# Designing a minibinder against the putative acetyl esterase YjcH

The surface covered by the binder takes in the target's N-terminus, a short strand, nearby loops and a helical stretch rich in tryptophan and leucine. The target is the putative acetyl esterase YjcH from an unclassified Geomicrobium, possibly just one domain of it, and the binder is an 88-residue miniprotein.

Target sequence: MFSPYVDDTLLSLVANSDDLHRFTVYHTLGNKENEVKATDGRILDFVTMNEQLHAALDGTLKHYQYKVIEAGNHTWFTWAPELPHALDYHWS

Starting binder: NNNSTFSFGITLDPVTGDLVVTLLEVEPDGDRIHLFTVQLNAGDPDVDDQVDELIDQILKKAKKSKKKGKALRKAAKELKKALKDFLQ

All structures and binding changes described here were computed, not measured. Each trial altered the best design so far and was compared with it, and changes were carried forward only where stated.

## Trial 1: Val15→Leu/Leu24→Phe/Lys61→Asp

The binder's loop residue Val15 packed against target Tyr5 and made backbone hydrogen bonds with Thr39, while Leu24 grazed target Phe23. Lys61, in the binder's first helix, lay against target Leu87 and Trp91 and formed a salt bridge with Asp88. Together, the changes greatly weakened predicted binding. No reliable complex emerged. Asp61 may have repelled target Asp88, but its effect was not isolated.

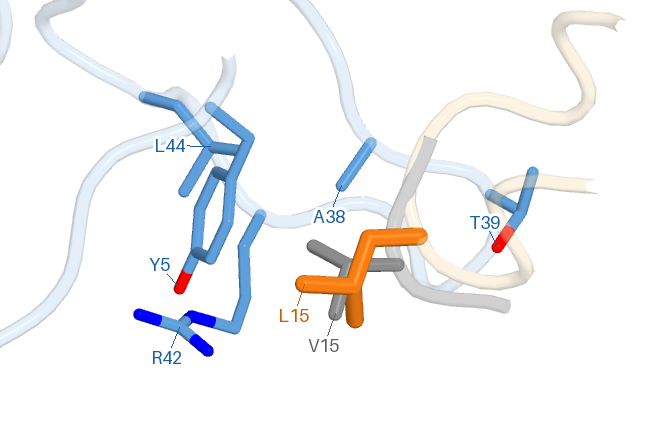
Val15→Leu near target Tyr5 and Thr39, with the old side chain gray, the new one orange and target residues blue. The close-ups each come from a single predicted structure, whose polar contacts are dashed; the text follows the consensus of the predictions, so the two can differ.

## Trial 2: Pro14→Ile/Arg32→Trp/Glu53→Asp

The backbone of binder Pro14 bonded to target Thr39. Arg32, in the binder's third strand, paired its backbone with target Arg22 and Thr24 and touched Phe23, while Glu53 packed against and hydrogen-bonded to target Trp76. These changes shifted predicted binding sharply for the worse. The binder could not be placed with confidence, leaving the cause unresolved.

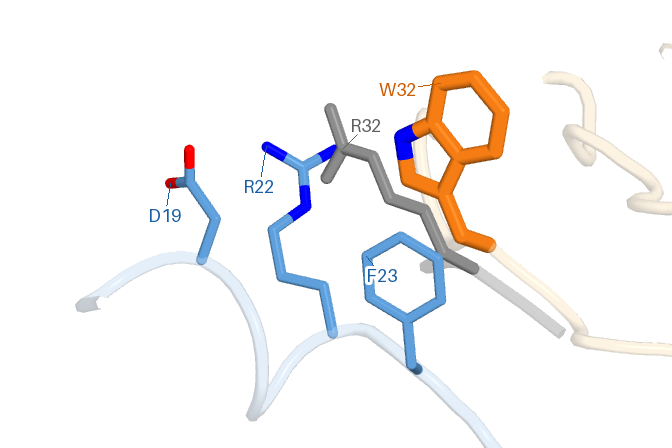
Arg32→Trp near target Asp19, Arg22 and Phe23.

## Trial 3: Ser65→Asn

Ser65, in the binder's first helix, had no stable contact with the target. With asparagine there, predicted binding improved, and the change was kept. Asn65 just reached target Trp91, so its extra length may have helped, although so light a contact explains little.

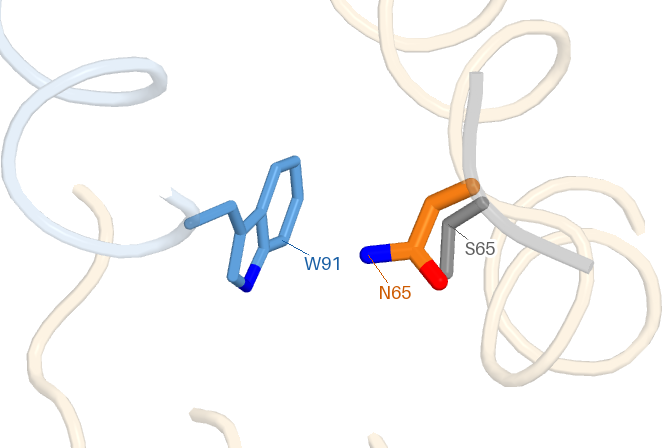
Ser65→Asn near target Trp91.

## Trial 4: Glu25→Leu/Leu35→Ile/Gln50→Arg

In the binder's strands, Glu25 hydrogen-bonded to target Trp91, and Leu35 nestled against target Leu87, His90 and Trp91. Helical Gln50 rested on target Trp76. The modelled interface was plausibly less stable afterward. Leu25 packed on Trp91 without the hydrogen bond, Arg50 touched Trp76 and Phe77, and Ile35 moved to target Phe23, with backbone bonds to Thr24 and His90. Giving up Leu35's hydrophobic seat may have contributed.

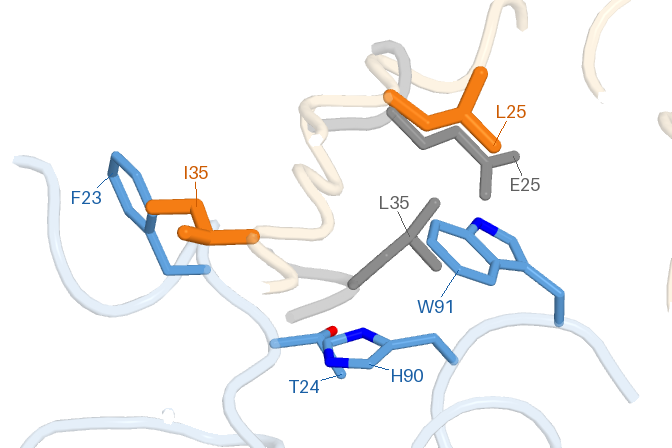
Leu35→Ile/Glu25→Leu near target Phe23, Thr24, His90 and Trp91, with the old binder overlaid on the new pose.

## Trial 5: Thr16→Asn/Gly17→Ala/Asp31→Arg

Binder Thr16 packed against target Tyr5 and Phe46, Gly17 brushed target Thr39, and Asp31 formed salt bridges with target Arg22 and Lys62. The combination was predicted to weaken binding severely. It gave no trustworthy pose. An arginine facing positive target residues is one suspect, though the other changes may also have mattered.

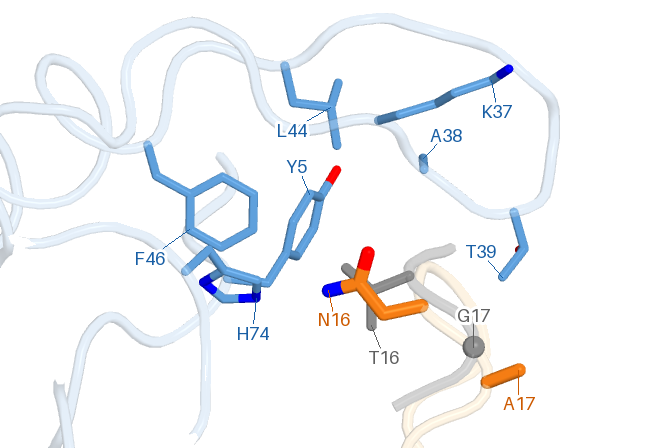
Thr16→Asn/Gly17→Ala near target Tyr5, Thr39 and Phe46.

## Trial 6: Pro14→Tyr/Arg32→Leu/Gln39→Ile

Binder Pro14 and Arg32 made the backbone bonds described in trial 2. Gln39, in the third strand, hydrogen-bonded to the backbone of target Phe2 and packed on Trp79. Placed in the best design so far, the changes moved predicted binding in a strongly unfavorable direction. No dependable complex was obtained. Isoleucine cannot make a side-chain hydrogen bond, but that is only one candidate explanation.

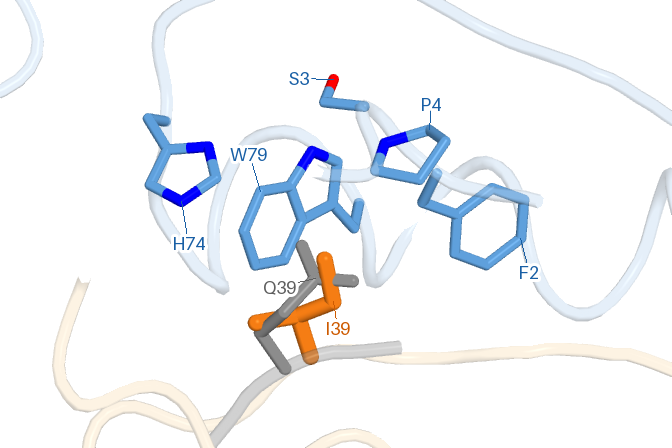
Gln39→Ile near target Phe2, Ser3 and Trp79.

## Trial 7: His34→Tyr

His34, in the binder's third strand, touched target Met1 and made backbone bonds with Thr24 and His90. With tyrosine, predicted binding worsened. The new ring packed on target Thr24, His90 and Trp91, but the backbone bonds disappeared, as did binder Asp31's salt bridges. The larger ring probably disturbed the alignment of the strand.

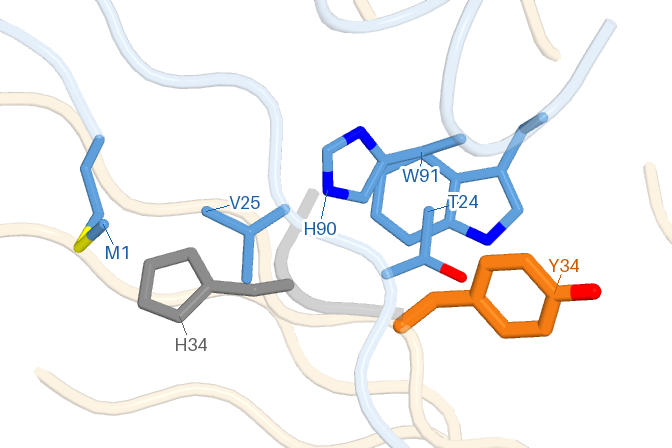
His34→Tyr near target Met1, Thr24, His90 and Trp91.

## Trial 8: Leu54→Tyr

Leu54, in the binder's first helix, packed against target Leu83. The modelled interface was plausibly about as stable with tyrosine. Tyr54 lay against target Trp76 instead, while contacts around target Arg22 and Lys62 rearranged. One hydrophobic contact apparently compensated for another.

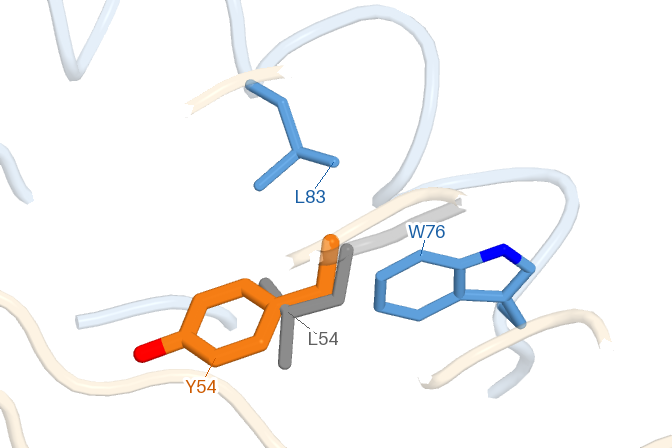
Leu54→Tyr near target Trp76 and Leu83.

## Trial 9: Pro14→Thr

Binder Pro14 reached target Thr39 through its backbone alone. Threonine left predicted binding essentially as it was. The hydrogen bond survived, suggesting that it did not depend on the proline ring.

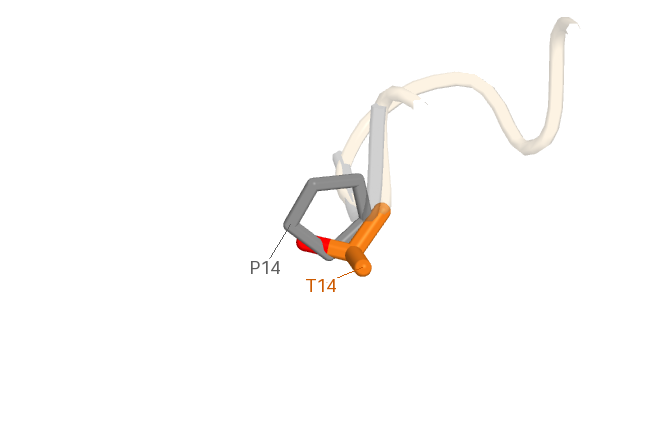
Pro14→Thr, with no target residue close enough to be drawn.

## Trial 10: Gln39→Asn/Gln57→Ser/Asp85→Lys

Binder Gln39 engaged target Phe2 and Trp79, helical Gln57 packed on target Leu83, and Asp85, in the second helix, had no lasting contact. The changes shifted predicted binding unfavorably. Asn39 and Ser57 retained those partners, Asn39 added a bond to the backbone of target Ser3, and Lys85 stayed out of contact. Binder Val38 lost target Trp79, hinting at looser packing, but the contacts offer no clear explanation.

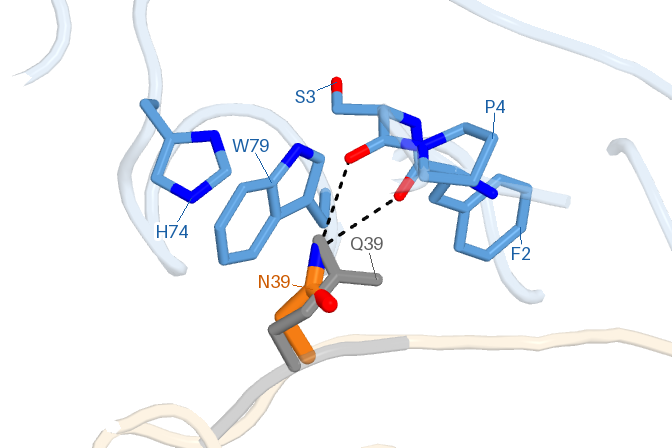
Gln39→Asn near target Phe2, Ser3 and Trp79.

## Trial 11: Asp18→Val

Asp18, in the binder's second strand, hydrogen-bonded to target His74. With valine, predicted binding became much worse. Val18 made no stable contact, binder Pro14 lost its bond to target Thr39, and binder Val38 left target Trp79. The carboxylate had probably anchored this region, a job that a nonpolar side chain could not do.

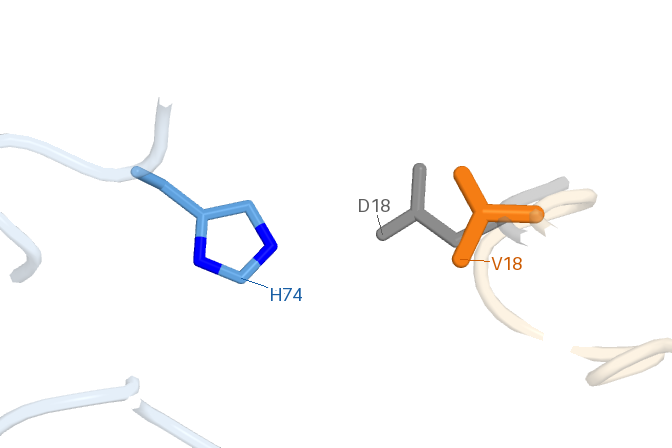
Asp18→Val near target His74.

## Trial 12: Thr37→Ser

Thr37, in the binder's third strand, packed on target Met1 and paired its backbone with Phe2. The modelled interface was plausibly more stable with serine, which was carried forward. Ser37 kept the pairing but lost Met1, and binder Ile33 gained contact with target Thor24's side of the interface, packing on Thr24. Removing a methyl group may have let the strand settle more comfortably.

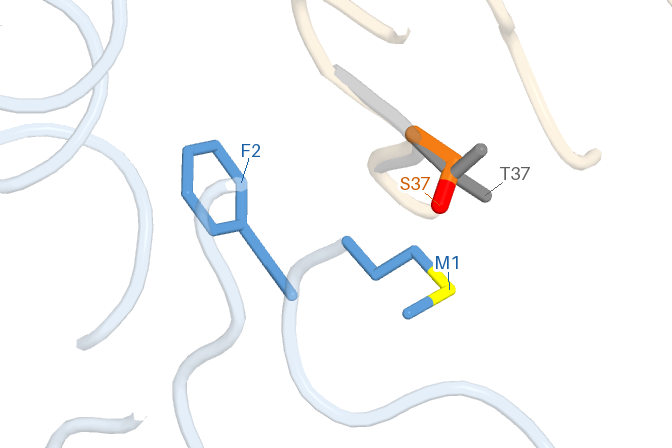
Thr37→Ser near target Met1 and Phe2.

## Trial 13: Pro14→Ala

Binder Pro14 still made its backbone bond to target Thr39. Alanine left predicted binding about the same. The bond persisted, as it had with threonine, so small side chains seemed interchangeable here.

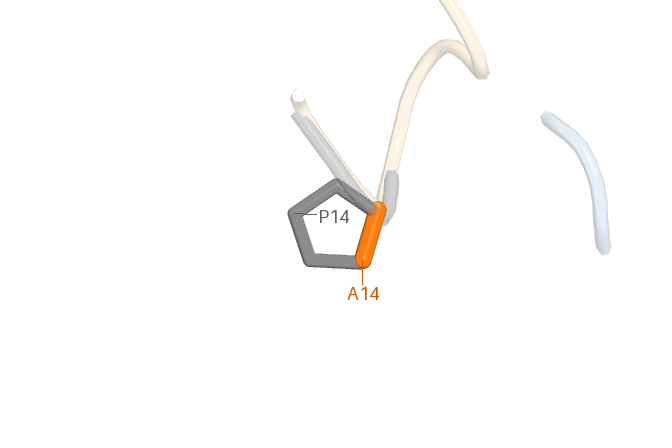
Pro14→Ala, with no target residue near enough to show.

## Trial 14: Val15→Ala

Binder Val15 touched target Tyr5 and made backbone bonds with Thr39. In the best design so far, alanine left predicted binding roughly where it was. Ala15 preserved these contacts, while binder Thr16 lost target Tyr5 and binder Gln39 gained a bond to target His74. The backbone probably did most of the work at position 15.

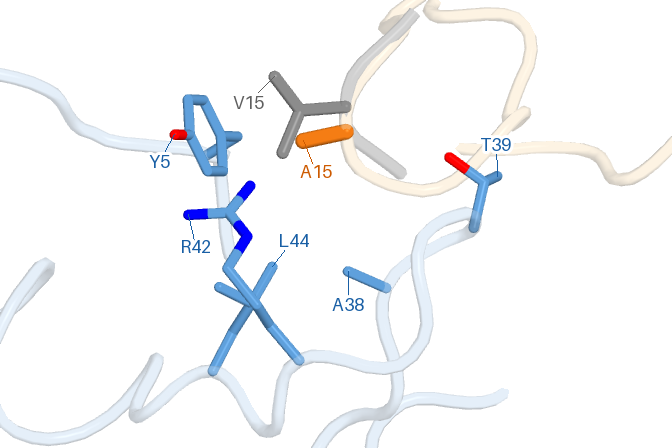
Val15→Ala near target Tyr5 and Thr39.

## Trial 15: Gln39→Tyr

Binder Gln39 bonded to the backbone of target Phe2 and rested on Trp79. With tyrosine, predicted binding worsened. Tyr39 packed on target Pro4, His74 and Trp79 and bonded to the backbone of Tyr5 instead. Binder Thr16 lost target Tyr5, and binder Asp31 lost its salt bridge with target Arg22. Accommodating the ring may have displaced the binder.

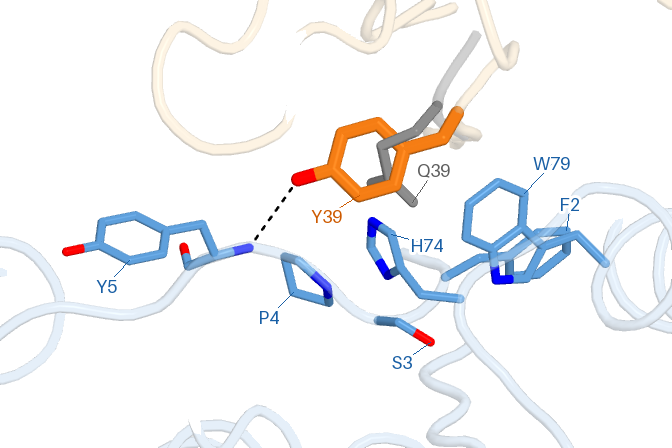
Gln39→Tyr near target Phe2, Pro4, Tyr5, His74 and Trp79.

## Trial 16: Val15→Ile/Leu54→Met/Asn65→Val

Binder Val15 contacted target Tyr5 and Thr39, Leu54 packed on target Leu83, and Asn65 skimmed target Trp91. The modelled interface was plausibly more stable afterward, and all three changes were kept. Ile15 made the same contacts as valine, Met54 spanned target Trp76 and Leu83, and Val65 packed on Trp91. Fuller nonpolar coverage of the tryptophans was a likely reason.

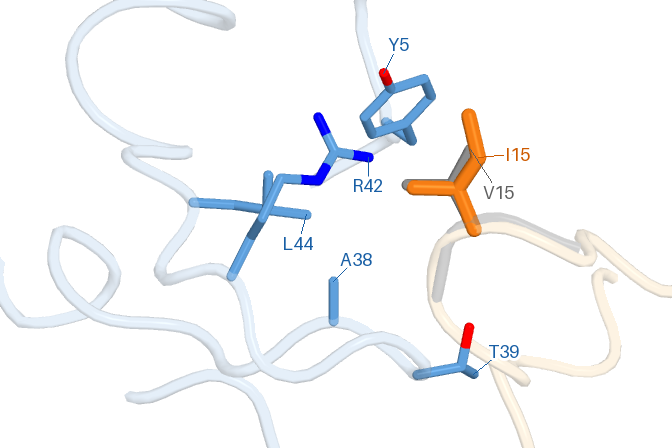
Val15→Ile near target Tyr5 and Thr39.

## Trial 17: Asp31→Met/Glu53→Arg/Leu72→Val

Binder Asp31 paired with target Arg22 and Lys62, Glu53 bonded to and packed on target Trp76, and Leu72, in the second helix, touched target Trp91. These changes greatly weakened predicted binding. Val72 still reached Trp91, but Met31 only grazed Arg22, and Arg53 only brushed Trp76 and Leu83. Losing the acidic side chains probably mattered, though neither was tested alone.

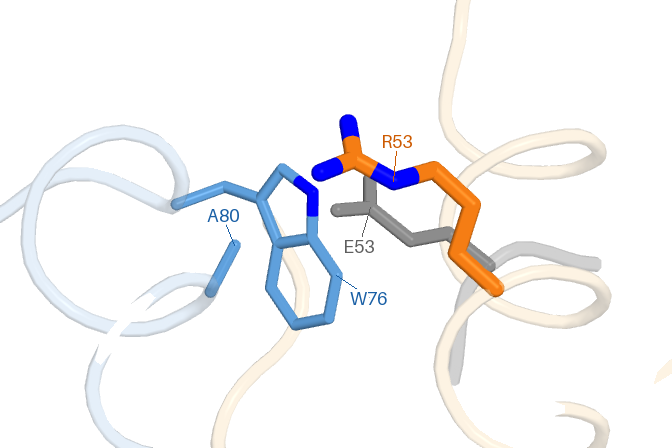
Glu53→Arg near target Trp76 and Ala80.

## Trial 18: Ile15→Val

Binder Ile15 packed on target Tyr5 and made backbone bonds with Thr39. Restoring valine left predicted binding about where it was, so isoleucine stayed. Val15 made the same contacts. The gain in trial 16 therefore probably came from Met54, Val65 or both.

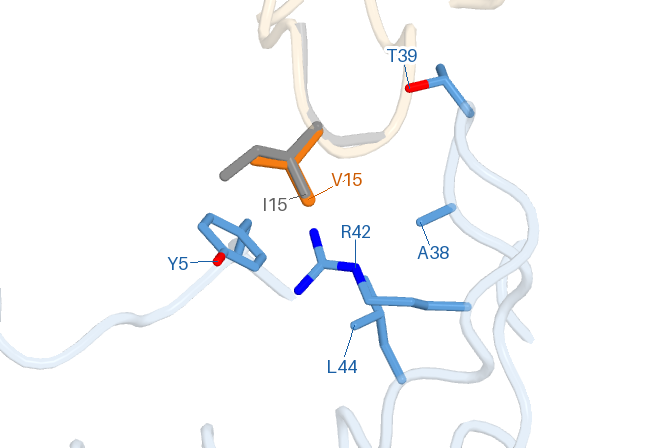
Ile15→Val near target Tyr5 and Thr39.

## The final design

The best design overall came from trial 16 and differed from the start by Val15→Ile/Thr37→Ser/Leu54→Met/Ser65→Val. It was predicted to bind far better than the starting binder, with a confidently modelled interface.

Final binder: NNNSTFSFGITLDPITGDLVVTLLEVEPDGDRIHLFSVQLNAGDPDVDDQVDEMIDQILKKAKKVKKKGKALRKAAKELKKALKDFLQ

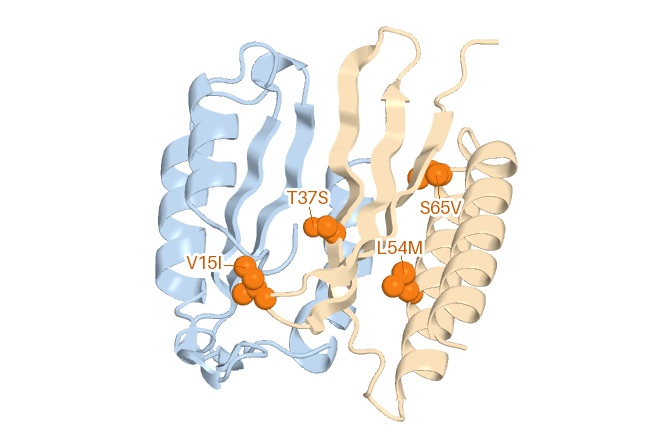
The whole final complex, with the target pale blue, the binder pale orange and side chains that differ from the start as orange spheres.

## What this target wants from a binder

The predictions favored a binder whose third strand made backbone bonds with target Phe2, Arg22, Thr24 and His90. Histidine at binder position 34 and glutamine at 39 both did better than tyrosine, and serine at 37 did better than threonine.

They also favored nonpolar cover for the target's helical face. Binder Leu35, Phe36, Val38 and Leu40 supplied much of it, with Met54 across target Trp76 and Leu83, and Val65 against target Trp91.

Among polar contacts, the clearest case was for binder Asp18 beside target His74. Keeping binder Asp31 by target Arg22 and Lys62, Glu53 by target Trp76, and Lys61 by target Asp88 was also favored, though only on evidence from combined changes. Binder position 14 tolerated proline, threonine or alanine, and position 15 alanine, valine or isoleucine.

The predictions argued against replacing these charged anchors with nonpolar or oppositely charged residues, and against bulky rings that gained packing at the expense of the strand's existing hydrogen bonds.